Changes to a nanobody modelled against V-set and transmembrane domain-containing protein 5

The target is V-set and transmembrane domain-containing protein 5, with the sequence: MGSPEDAQDKHMRWARGSAGQGVSLYIPQSAINATVEEDILLSVEYSCHGVPTIVWRYTSNWGVQKIVEWKPGTQANISQSHKDRVCTFDNGSIQLFSVGVRDSGYYVITVTESLGSSQFGTIVLHVSESTTEEIELQDVEC

The starting nanobody, numbered sequentially rather than by an antibody scheme, is: DVQLQASGGGSVQAGGSLRLSCVASQNIFKFFLLGWYRQVPGSQRERVALIVDIYILYAGSVEGRFTISRDNAKNSIYLQMNNLKPEDSAVYYCRALTLDDYWGQGTQVTVSS

Every structure and outcome here is a computed prediction, and nothing has been measured in the laboratory.

The first trial, F29I+F32I+L57F, is expected to hurt. In the starting design, binder F32 in CDR1 rests against target R57, V108 and F120, while F29 only grazes F120. Binder L57 in CDR2 lies against target Y106. The variant cannot be placed reliably, so its contacts are unknown. Losing the broad ring at 32 is one plausible cause, and the starting design remains the current lead.

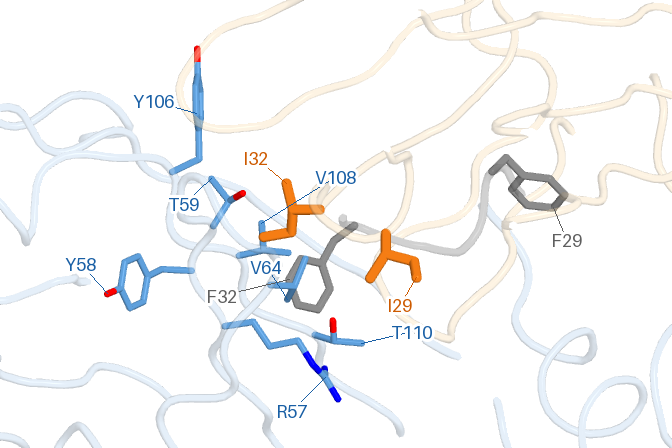
F32I and F29I near target R57, V108 and T110, with old side chains in gray, new ones in orange and target residues in blue. Only one of the repeated predictions is pictured each time, with dashes for its possible hydrogen bonds; only those that persist from model to model count as bonds in the text.

With F31L+L57F, predicted affinity falls sharply. Binder F31 in CDR1 has only a glancing contact with target F120, and L57F puts a rigid ring where leucine meets target Y106. Both positions stay hydrophobic, yet no dependable complex emerges, which suggests that hydrophobicity alone is not enough at one or both.

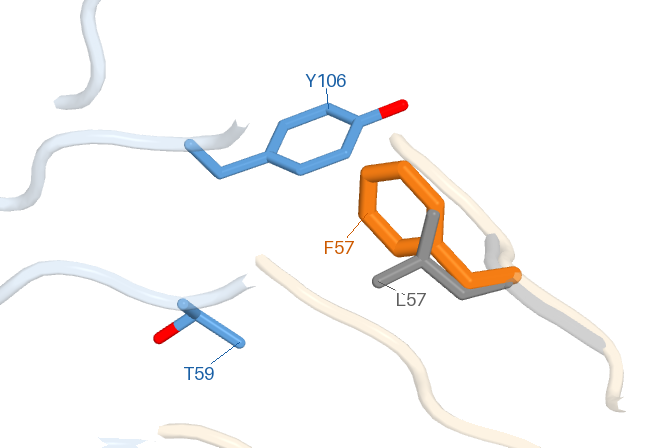
L57F overlaid on the earlier pose, beside target T59 and Y106.

F31R+L57K+L97M scores far below the current lead. It places positive charges where the binder meets the aromatic target residues F120 and Y106, and lengthens the CDR3 side chain touching target V64. The charges are the more drastic changes, but with the binding mode unresolved, none can be singled out.

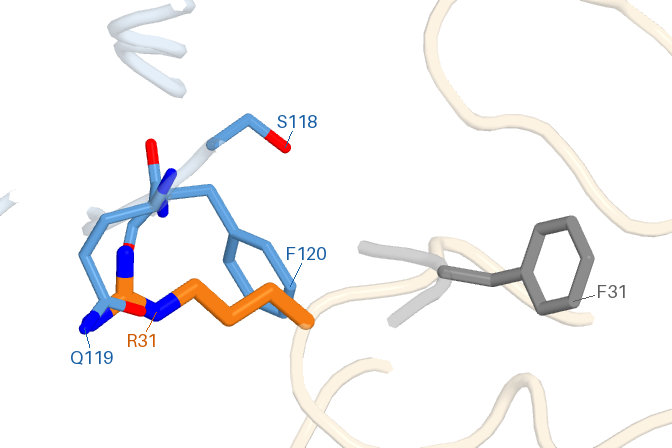
F31R overlaid on the earlier pose, near target S118, Q119 and F120.

The next trial, F29L+D53Y, is strongly disfavored by the calculation. Binder D53 in CDR2 fits against target F120 and T122, and hydrogen bonds to both the backbone and the side chain of T122. The variant has no trustworthy pose. A bulky tyrosine probably cannot reproduce that close polar fit, which seems a greater loss than the light touch of binder F29.

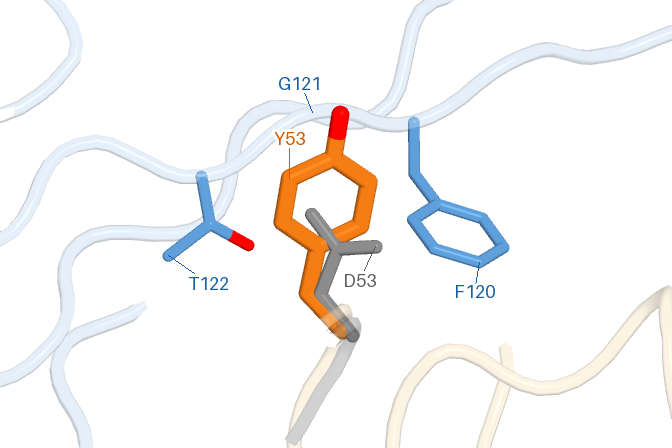
D53Y overlaid on the earlier pose, against target F120, G121 and T122.

F32N+D53E+Y55G is expected to hurt badly. Binder Y55 in CDR2 covers target Y106, T122 and V124, and glycine has no side chain to replace it. Asparagine removes the ring at 32, while glutamate holds the charge at 53 farther from the backbone. With so much of the interface altered, the prediction settles on no clear arrangement.

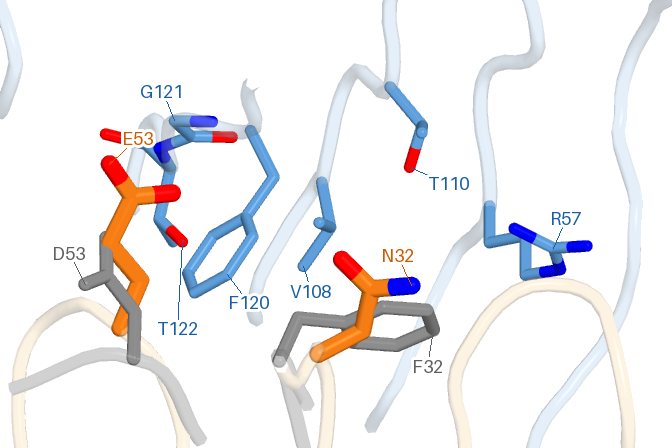
F32N and D53E overlaid on the earlier pose, near target R57, V108, F120 and T122.

For F29D+V52L, predicted affinity rises. Binder V52 in CDR2 hardly reaches target T59, Y106 and V108, whereas the longer leucine nestles against them, apparently filling spare room on this largely nonpolar patch. D29 grazes target F120 much as phenylalanine did. In CDR3, the backbone of binder T98 gains a hydrogen bond to target R57, and binder L99 meets target T112. The contacts point to L52, though it is not tested alone. Both changes enter the current lead.

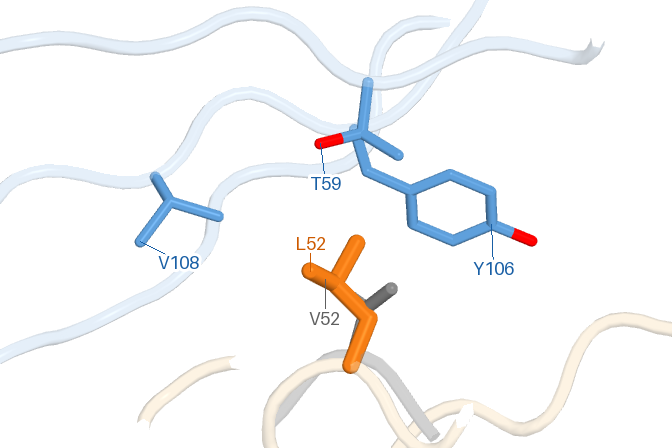
V52L beside target T59, Y106 and V108.

L97M+T98D is favored by the calculation. The flexible methionine keeps leucine's contact with target V64. Binder D98 only brushes target R57, and the backbone hydrogen bond made by T98 disappears, but binder F32 now also reaches target T110. An acid near arginine could offer some attraction, although no salt bridge appears and the contacts do not fully explain the gain. The pair is carried forward.

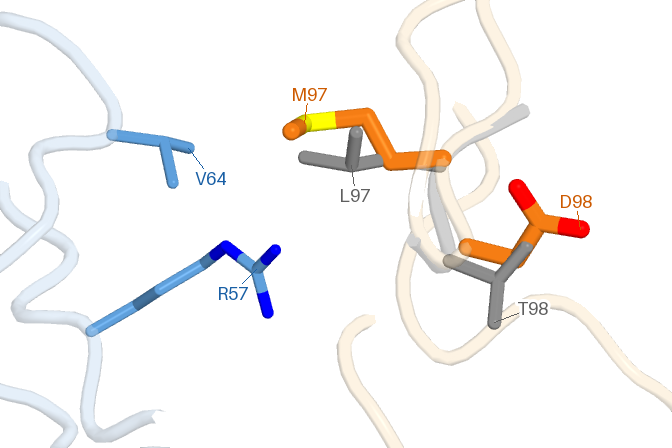
L97M and T98D near target R57 and V64.

Predicted affinity drops steeply with F32H+L57D+M97P, and the variant finds no reliable placement. Histidine is smaller and more polar than the phenylalanine spanning target R57, V108, T110 and F120. Aspartate brings a charge to the contact with target Y106, and proline constrains the CDR3 backbone near target V64. Any of these could be responsible.

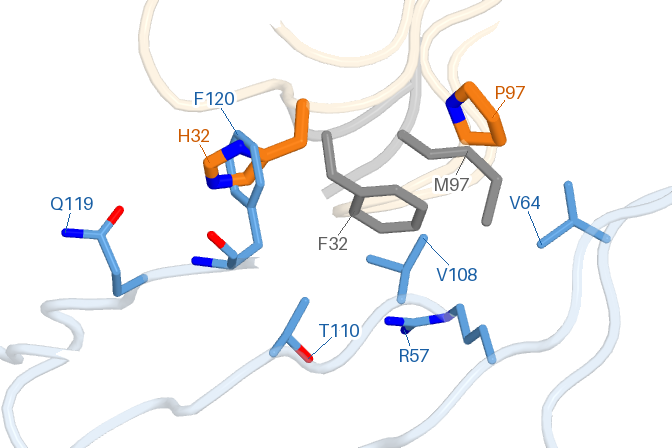
F32H and M97P overlaid on the earlier pose, near target R57, V64, V108 and F120.

F32L+L52R+L99Y also scores far below the current lead. It removes the ring at binder position 32, enlarges the residue touching target T112, and puts arginine where leucine fits against target T59, Y106 and V108. The new contacts cannot be read with confidence, but burying a charge on that patch is likely to be costly.

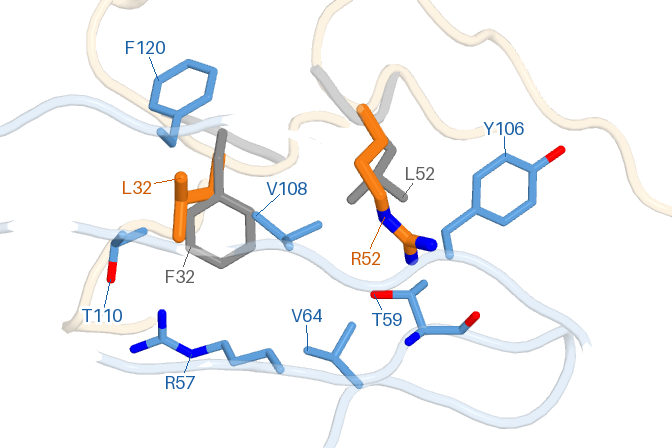
L52R and F32L overlaid on the earlier pose, among target R57, T59, Y106, V108 and F120.

The calculation strongly disfavors F31W+D53H. Here the complex can still be modelled, and binder W31 touches target F120 no more firmly than phenylalanine did. Binder H53 lies along target F120, G121 and T122 and keeps the hydrogen bond to the T122 side chain, but loses the one to its backbone. Binder F32 also loses target T110. Spreading farther along the strand does not seem to make up for the fit of aspartate.

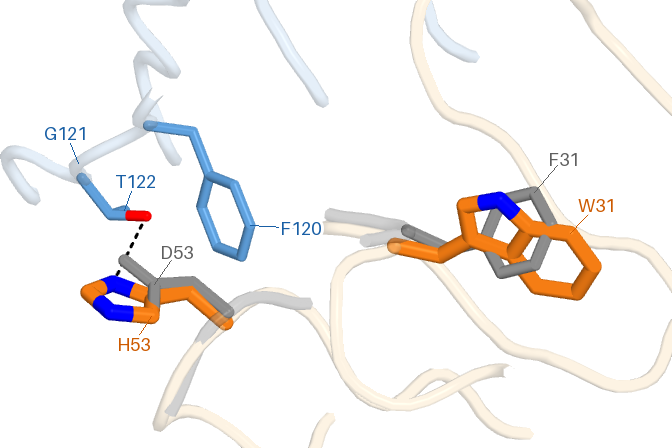
D53H and F31W beside target F120, G121 and T122.

K30F+F31D is expected to hurt considerably, and its pose is uncertain. Both original CDR1 residues merely skim target F120, so lost contacts hardly explain so large an effect. One possibility is that they help shape the loop that presents binder F32.

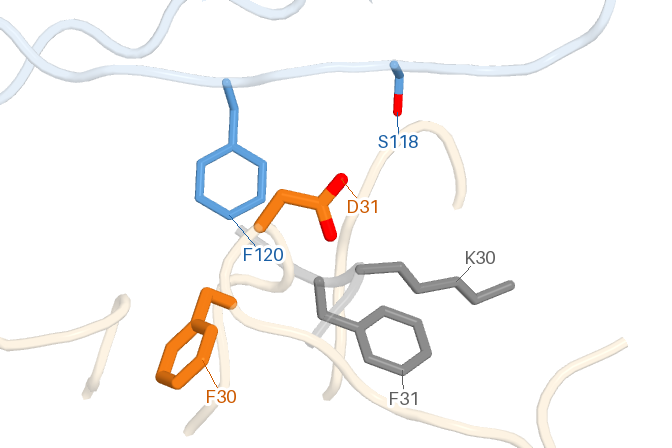
F31D and K30F overlaid on the earlier pose, near target S118 and F120.

With L52Y+D53R, predicted affinity falls a long way, and no convincing complex forms. These adjacent binder residues both grow, one facing target T59, Y106 and V108, the other F120 and T122. Crowding is a plausible cause, and arginine cannot accept hydrogen bonds as aspartate does.

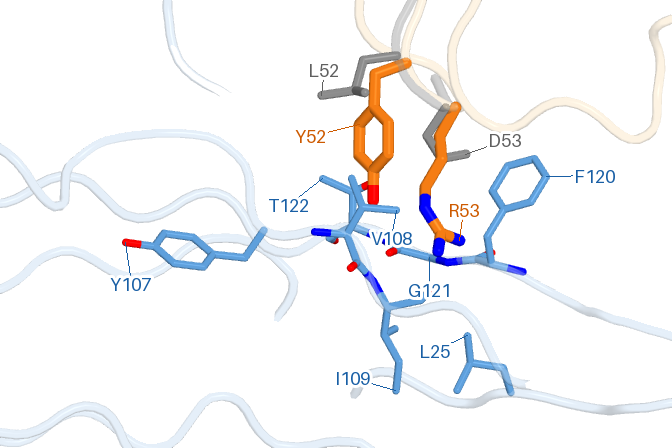
D53R and L52Y overlaid on the earlier pose, near target V108, F120, G121 and T122.

F32L+L57A is heavily disfavored by the calculation. Both changes shrink a binder side chain without adding polarity, one in the contact around target V108 and F120, the other at Y106. Although the resulting placement is unclear, the outcome suggests that at least one site needs its full nonpolar surface.

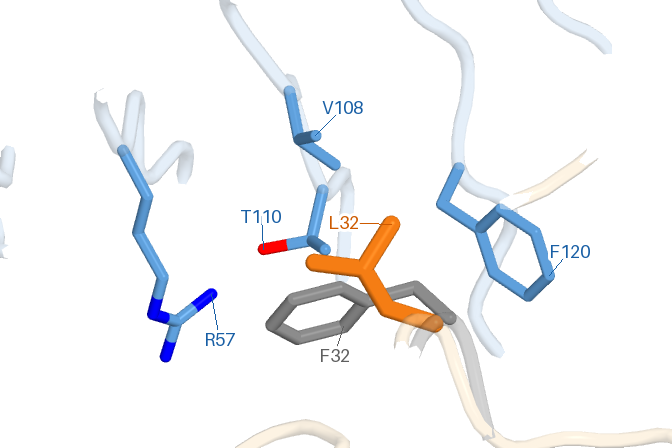
F32L overlaid on the earlier pose, facing target R57, V108, T110 and F120.

K30R+L33R+L52T scores well below the current lead and yields no dependable pose. Arginine preserves the charge at binder position 30 but introduces one at 33, where leucine lightly touches target V64. Threonine returns position 52 to roughly the size of valine, probably giving up its reach to target T59, Y106 and V108.

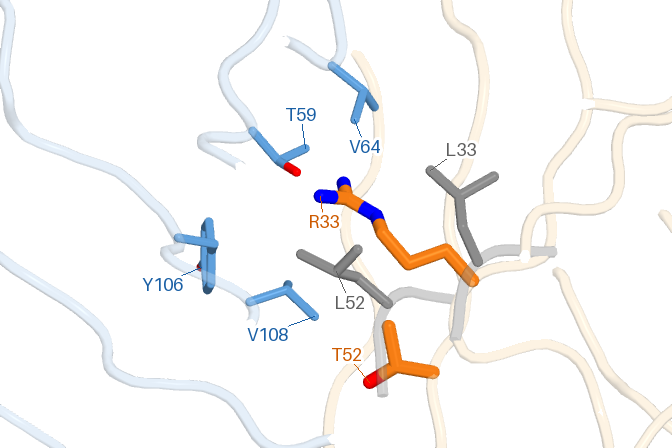
L33R and L52T overlaid on the earlier pose, near target T59, V64, Y106 and V108.

Predicted affinity is much lower for D29A+L52F. Binder A29 skims target F120 just as aspartate did. Binder F52 retains target Y106 and V108, but trades T59 for T122. The ring may fit this patch less well than leucine, although an effect of removing the charge at 29 cannot be excluded.

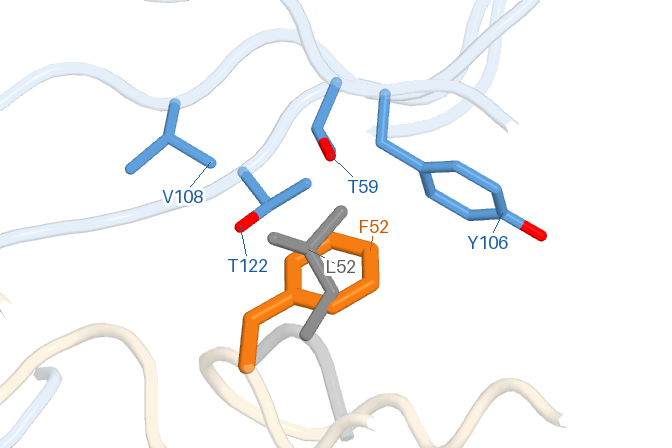
L52F among target T59, Y106, V108 and T122.

L52R+L57Q is expected to hurt severely. Both binder leucines lie against target Y106, and the changes replace them with a charged and a polar side chain. The variant cannot be positioned with any certainty, consistent with this part of the target preferring nonpolar cover.

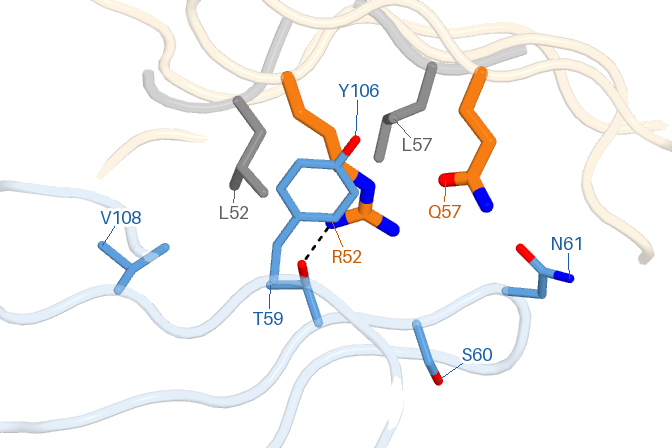
L52R and L57Q overlaid on the earlier pose, near target T59, N61, Y106 and V108.

K30R+L50T+D98L scores above the current lead. Binder L98 makes the backbone hydrogen bond to target R57 that D98 lacked, and its side chain settles against target S118. Binder M97 now contacts target R57 as well. Binder R30 still only grazes target F120, and position 50 in CDR2 has no consistent target contact before or after. The closer CDR3 fit is the likeliest explanation, though no change is isolated, and all are kept.

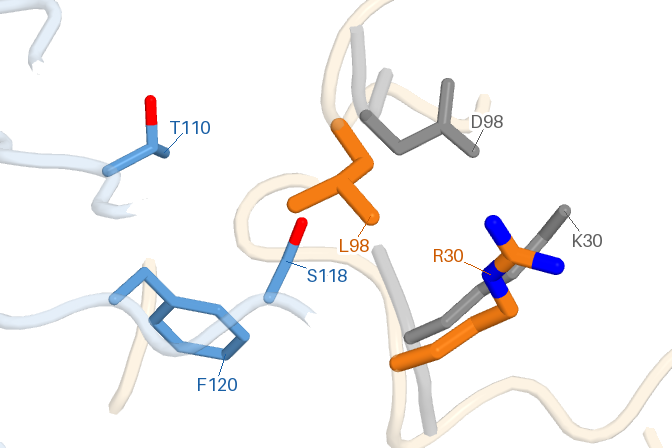
D98L and K30R near target T110, S118 and F120.

L52I+D53T+L99F is strongly disfavored by the calculation. Isoleucine, which branches nearer the backbone than leucine, keeps target T59 but loses Y106 and V108. Threonine at binder position 53 still meets target F120 and hydrogen bonds to the T122 side chain, but no longer to its backbone. Binder L99, by now only lightly engaged, becomes a phenylalanine that contacts target T53 and V55 and makes a backbone hydrogen bond to target R57. These additions apparently fail to offset the CDR2 losses.

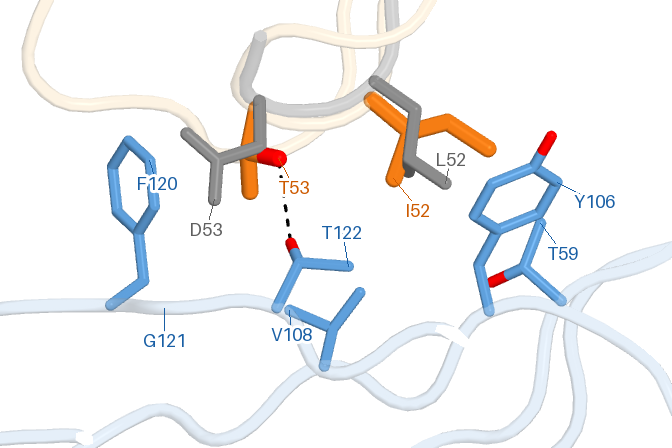
D53T and L52I beside target T59, Y106, V108, F120 and T122.

The best design overall carries F29D+K30R+L50T+V52L+L97M+T98L. It scores far above the starting nanobody, and its interface is predicted with confidence. Its sequence is: DVQLQASGGGSVQAGGSLRLSCVASQNIDRFFLLGWYRQVPGSQRERVATILDIYILYAGSVEGRFTISRDNAKNSIYLQMNNLKPEDSAVYYCRAMLLDDYWGQGTQVTVSS

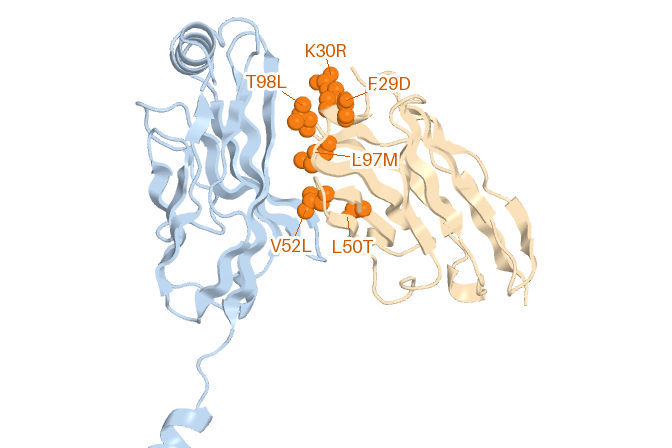
The final complex, with the target in pale blue, the binder in pale orange and the side chains that differ from the start as orange spheres.

Against this target, the predictions favor a binder that covers a face made mostly of strands with closely fitted nonpolar side chains and a few precise hydrogen bonds. At binder position 32 they favor phenylalanine, spanning target R57, V108, T110 and F120. At 52 they favor leucine, which reaches target T59, Y106 and V108 together. At 53 they favor aspartate, the only residue modelled as bonding to both the backbone and the side chain of target T122. Binder Y55 and L57 complete the nonpolar cover around target Y106, and framework R47 hydrogen bonds to target loop residue N61, although R47 is never varied.

In CDR3, the favored arrangement has methionine at 97 against target R57 and V64, and leucine at 98 against target S118, with its backbone bonded to target R57. Binder positions 29 and 30 can accommodate charge, whereas every variant replacing F31 scores far lower despite that residue's slight contact. Since all changes come in groups, these preferences are inferences. The calculations argue against smaller or more polar residues at 32, against charged, aromatic or beta-branched residues at 52, against replacing D53, and against giving up the leucine at 57.